User: The target is a DUF1652 domain-containing protein from Pseudomonas.

Target sequence: MFLSALELRNIVESSFLPKRCQCTLSPDLKMTVKVYSDGETDQLELLKTGIDANSLNGCREIKDLINELRSDMEHQANTQTLHPDRQAL

Starting binder: SEEEQIIKQFKILIKILQYKLDPEFTLEFLKEKLEKIEEKGSGEVAEKIKKIIKKAIKKLEKEN

The predicted pose of the binder on its target:
Amino acid sequence: MFLSALELRNIVESSFLPKRCQCTLSPDLKMTVKVYSDGETDQLELLKTGIDANSLNGCREIKDLINELRSDMEHQANTQTLHPDRQAL
Amino acid sequence: SEEEQIIKQFKILIKILQYKLDPEFTLEFLKEKLEKIEEKGSGEVAEKIKKIIKKAIKKLEKEN
């Protein structure tokens, strides 16, 4: 049970719409995900590399990946916009 | 247009979910996406995506 590389990329990239997302998959099944801001600037909000796509063998694994990427994006956005007093997480 | 491309891409996603993954996962995925867009999404494209998701959820719940 598995998806093609194109189908997997479509699922990941579309999960972040309307934000632009670039998902690439290397021949050794390592995935890189880049998510950009949806404003006037193309600021990189998430860069995740080294994802083992070989382990994405079912619905649960795919859902877990998407949730992890979303959590990472929120965490990276908060730390990149750090203000000493901005700890309201 | 850019908006038409985003809408088309999202419709393709729904088809992939329906045909390659089970209906329960598809419903859960769509409901989570809707929740995230309602929390943080703004703008015309986000509103159109929400409408598409709501229609797809309603259709899947009727059929299953």

All structures and effects on binding here are computed estimates, untested by experiment.

What does F10W/L13I/I49V do to the binder?

Advisor: It gives a predicted loss, and the mutant has no reliable placement on the target. In the starting binder's first helix, F10 rests on target L17 and L13 on target I11 and S14, while I49 in the third helix grazes target L17 and P18. Reshaping these hydrophobic side chains may spoil the fit, but their effects cannot be separated.

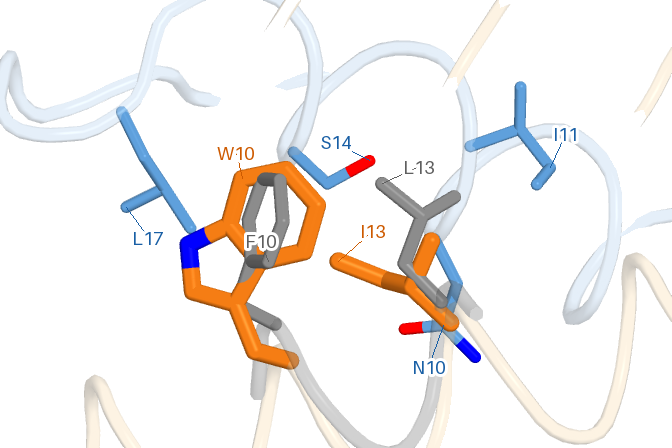
L13I and F10W near target N10, I11, S14 and L17, with old side chains gray, new ones orange and target residues blue. In every panel, a dashed line is a polar contact in that particular model; the text follows the consensus of the predictions, so the two can differ.

User: What about F25E?

Advisor: The predicted effect is strongly negative. F25, in the binder's second helix, lies against target C59 and K63, and with glutamate no dependable complex emerges. A charge that could pair with lysine apparently cannot replace the ring's broad nonpolar surface.

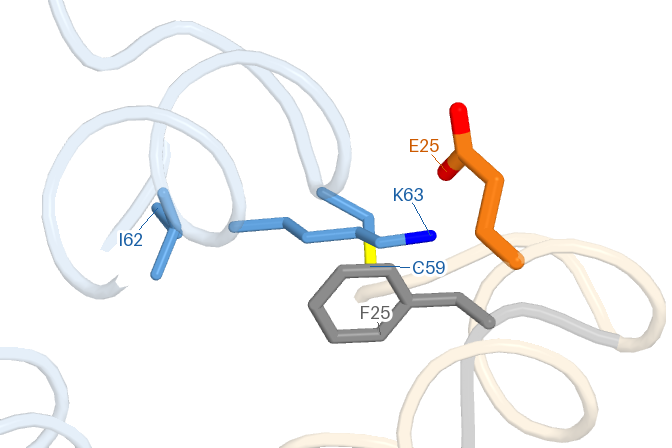
F25E beside target C59, I62 and K63.

User: And E32D?

Advisor: The score is essentially unchanged. Binder E32, in the second helix, only brushes target K63, N67 and R70. The shorter aspartate forms a salt bridge with that arginine, and binder K33 gains contact with target S15, yet neither brings a net benefit. The starting binder remains the working design.

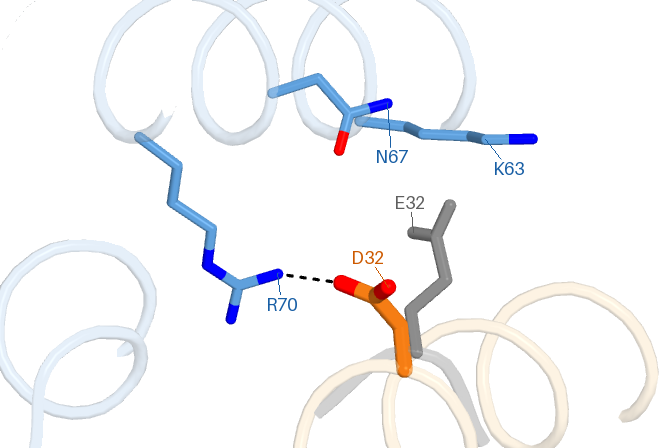
E32D with target K63, N67 and R70.

User: How does L17I/E32W/K33L fare?

Advisor: It is inferior by the score, with an uncertain binding position. The binder's own L17 has no lasting target contact and E32 only marginal ones, but K33 hydrogen-bonds to the backbone of target S15 and L17. Leucine cannot make those bonds, though tryptophan's bulk or a disturbance within the binder could equally be responsible.

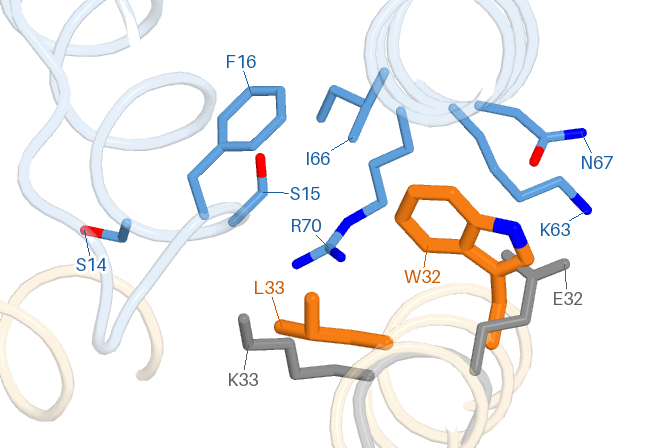
K33L and E32W near target S15, K63, N67 and R70.

User: What happens with F10W/I16F/I37L?

Advisor: A large predicted loss follows, and the model cannot place the binder convincingly. Binder F10 normally meets target L17, I16 in the first helix sits against target E7, N10 and I11, and I37 makes no steady contact. The bigger rings may crowd the interface, though neither is tested alone.

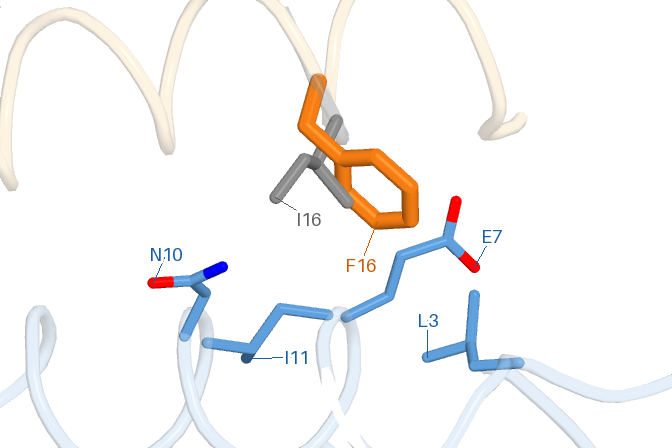
I16F laid onto the earlier design's pose, with target L3, E7, N10 and I11.

User: What is the result for Q9W/I16R/K20V?

Advisor: This mutant is far inferior by the score and lacks a trustworthy pose. All three positions line the binder's first helix. Q9 hydrogen-bonds to target S14, I16 covers target I11, and K20 lies along target L3 while forming a salt bridge with target E7. The mutations plausibly upset both polar pairing and hydrophobic packing.

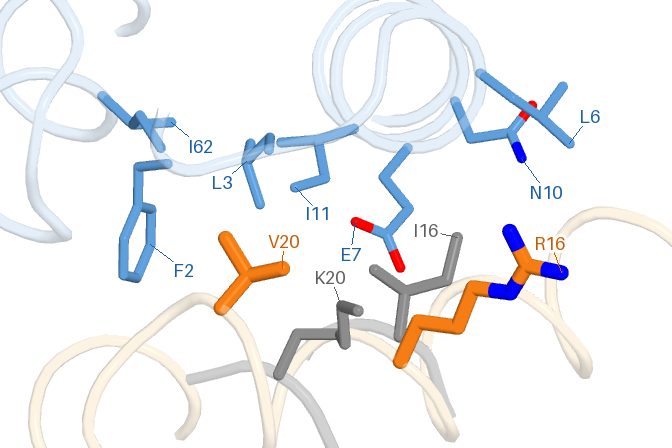
K20V and I16R near target L3, E7, N10 and I11.

User: And K20I by itself?

Advisor: The predicted loss is large, again with no settled pose. Isoleucine offers nonpolar surface for target L3 but has neither lysine's reach nor its charge for target E7. This single mutation suggests that the salt bridge, the long flexible chain or both matter here.

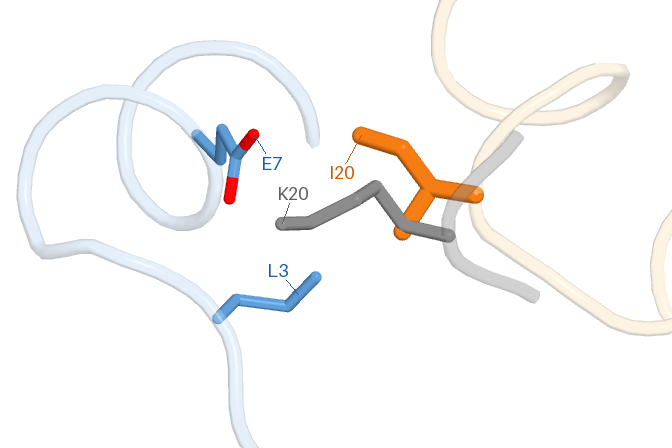
K20I laid onto the earlier design's pose, with target L3 and E7.

User: What does Q9N/D22I/F25Q do?

Advisor: Its predicted effect is strongly negative, leaving the complex poorly defined. Shortening binder Q9 may put target S14 out of reach, while D22, in a binder loop, hardly meets target C59. Removing the F25 ring from target C59 and K63 is a likely contributor, given the result for F25E.

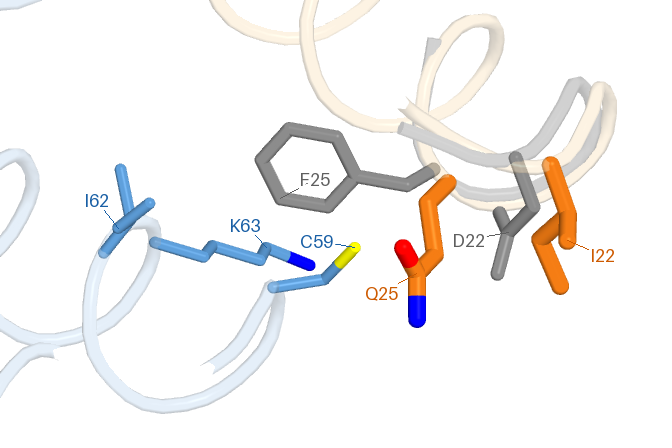
F25Q and D22I laid onto the earlier design's pose, with target C59, I62 and K63.

User: How about F25W/E28I/K33M?

Advisor: It comes out about level by the score. Binder W25 keeps the contacts with target C59 and K63, consistent with a preference for an aromatic ring. I28 gives up glutamate's salt bridge to target K63. M33 rests on target S15, dropping lysine's backbone hydrogen bonds but also its likely repulsion from target R70. Binder Q9 stops packing against target L17. Gains and losses may cancel, and the working design stays.

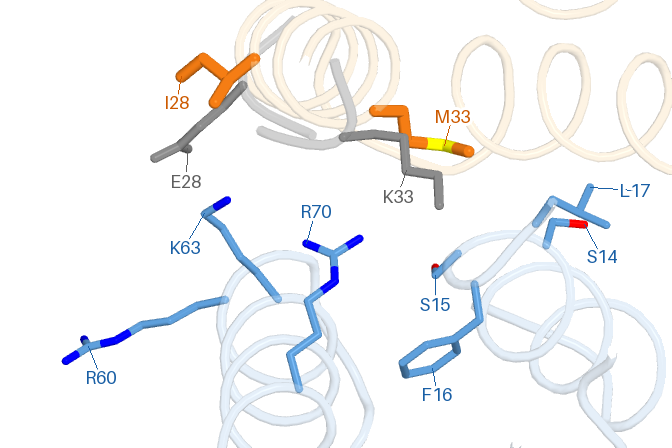
K33M and E28I near target S15, L17, K63 and R70.

User: What comes of Q9M/L13E/I49N?

Advisor: The score is far inferior, and no credible pose is found. Binder M9 cannot reproduce glutamine's hydrogen bond to target S14, E13 brings charge to where leucine covers target I11, and N49 adds polarity near target L17 and P18. Each is a plausible chemical mismatch.

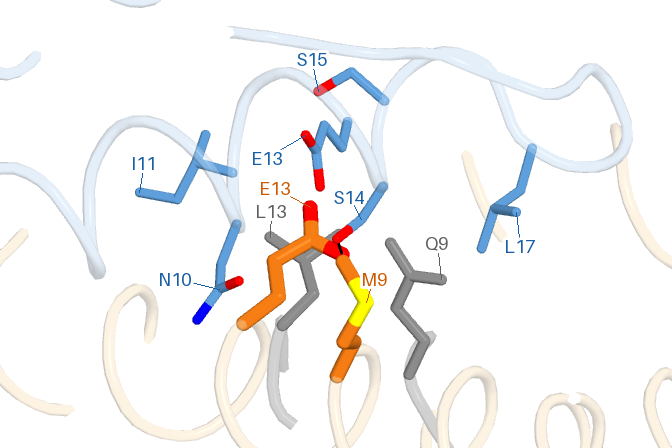
L13E and Q9M near target I11, S14 and L17.

User: And D22E/E32H/I49A?

Advisor: There is a predicted loss, with the binder's placement unresolved. The original residues touch the target only lightly: D22 at C59, E32 at K63, N67 and R70, and I49 at L17 and P18. Such faint contacts do not explain the result.

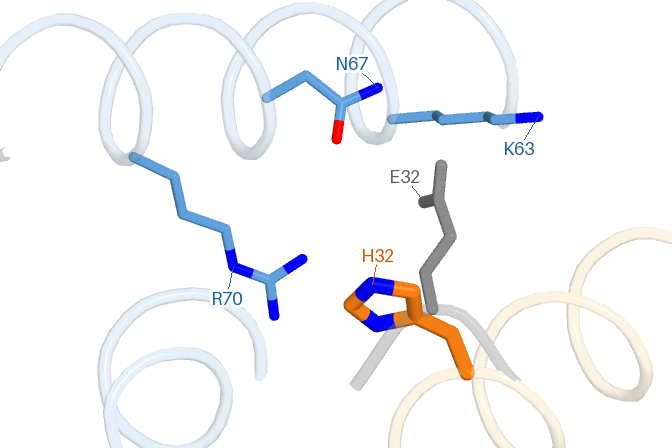
E32H beside target K63, N67 and R70.

User: What does K36F/I37V/I49L do?

Advisor: It gives a predicted gain and becomes the working design. Binder K36, in the second helix, only skims target R70 and E74, whereas phenylalanine nestles against target F16, K19, R70 and M73. L49 now packs against target L17 and P18, and V37 brushes that same leucine. Binder K33 adds contacts with target S14 and S15, although binder E39 ends up near the like-charged target E74. Broader hydrophobic coverage probably helps, but the credit belongs to the set.

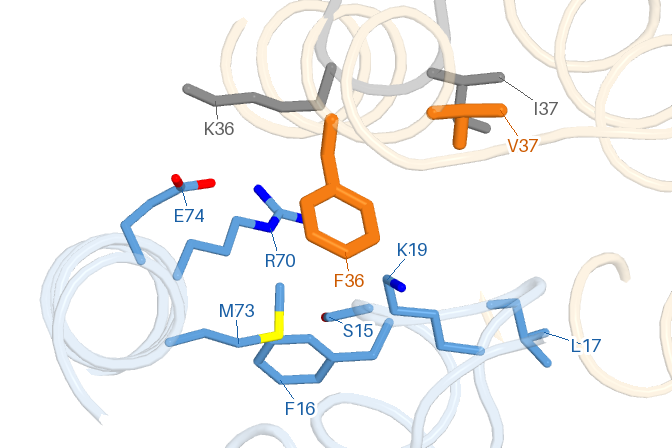
K36F and I37V near target F16, L17, K19, R70 and M73.

User: On that background, what about I16H/L21M/F25L?

Advisor: The predicted effect is strongly negative, with no reliable docking. Binder I16 sits by target I11, the loop residue L21 meets target F2 and C59, and F25 also touches C59. Polar histidine may suit the first site poorly, and leucine at 25 again removes the ring, but the cause is not isolated.

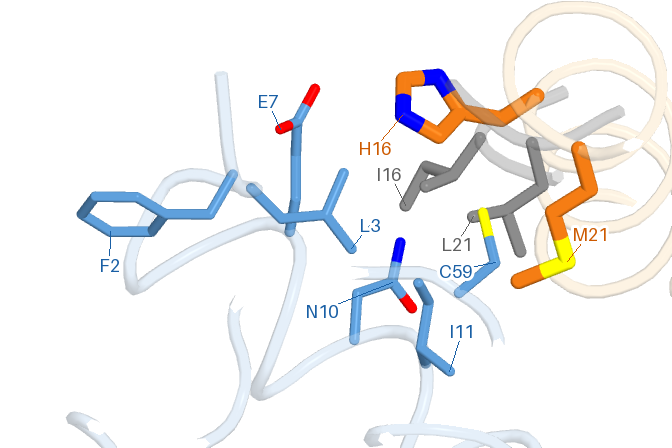
I16H and L21M near target F2, E7, I11 and C59.

User: And L21F?

Advisor: This mutant is superior by the score and is carried forward. The binder's loop residue keeps its contact with target C59 and trades target F2 for I62. As the only mutation, it earns the credit, probably because the larger ring fills this hydrophobic patch better.

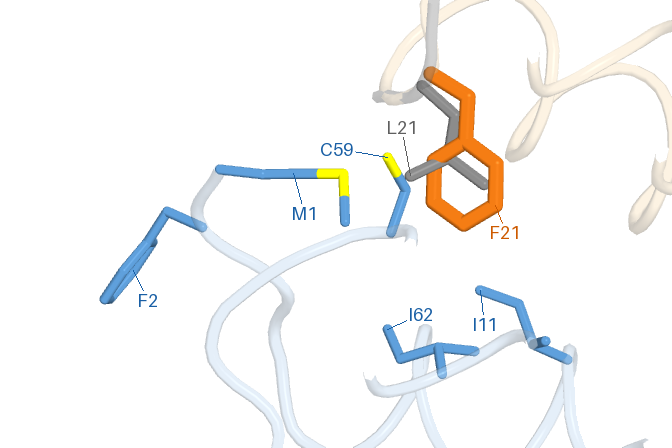
L21F with target F2, I11, C59 and I62.

User: How does K33T/E39R/N64Q fare?

Advisor: The predicted effect is positive, making this the working design. Binder T33 gives up lysine's backbone hydrogen bonds to target S14, S15 and L17, but hydrogen-bonds to target R70 instead of facing it with a like charge. Binder R39 similarly turns a repulsion from target E74 into a salt bridge. Position 64 has no steady target contact either way. Better charge matching seems to outweigh lost packing, including binder F36 on target K19, though no single mutation can claim the gain.

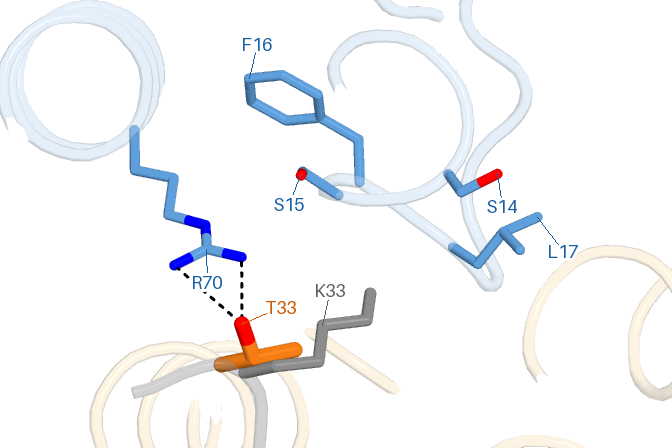
K33T near target S14, S15, L17 and R70.

User: What about I16L/E24S/G43S?

Advisor: The predicted effect is neutral, so the working design is unchanged. Binder L16 meets target E7 and I11 just as isoleucine does, suggesting that a similarly sized aliphatic residue suffices. Positions 24 and 43 make no lasting target contact before or after, and a new contact between binder I6 and target P18 brings no evident benefit.

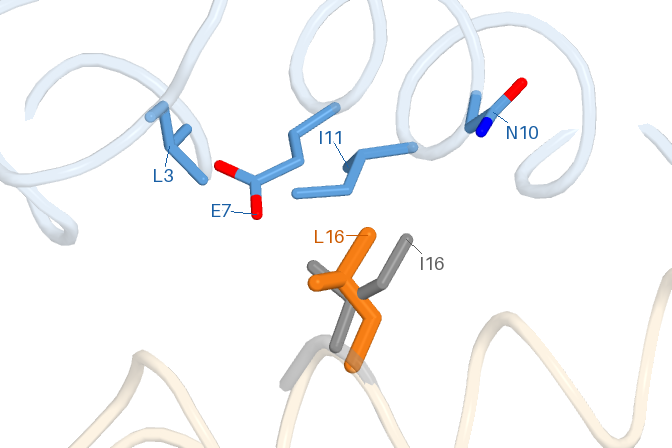
I16L with target L3, E7, N10 and I11.

User: Which design is best overall?

Advisor: The one carrying L21F/K33T/K36F/I37V/E39R/I49L/N64Q. It is far superior to the start by the score, and its interface is predicted with confidence.

Final binder: SEEEQIIKQFKILIKILQYKFDPEFTLEFLKETLEFVERKGSGEVAEKLKKIIKKAIKKLEKEQ

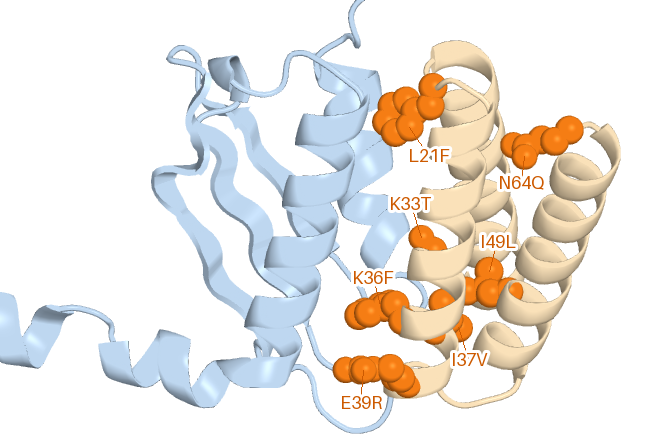
The final complex, with the target pale blue, the binder pale orange and side chains that differ from the start as orange spheres.

User: What does this target want from a binder?

Advisor: The predictions favor broad hydrophobic packing bordered by matched charges. Binder I6, F10 and L49 cover target L17, while L13 and isoleucine or leucine at 16 cover target I11. Aromatic rings suit binder position 21 against target C59 and I62, position 25 against target C59 and K63, and position 36 against target F16 and M73. Binder F29 adds packing on target K63 and I66.

Among polar contacts, the modelled interface pairs binder K20 with target E7, Q9 with target S14, E28 and E32 with target K63, T33 with target R70, and R39 with target E74.

Single mutations give the firmest guidance: the predictions favor F21, and disfavor glutamate at 25 and isoleucine at 20. Combined mutants more tentatively warn against other nonaromatic residues at 25, polar or bulky ones at 16, polar ones at 13 or 49, and like charges facing target R70 or E74.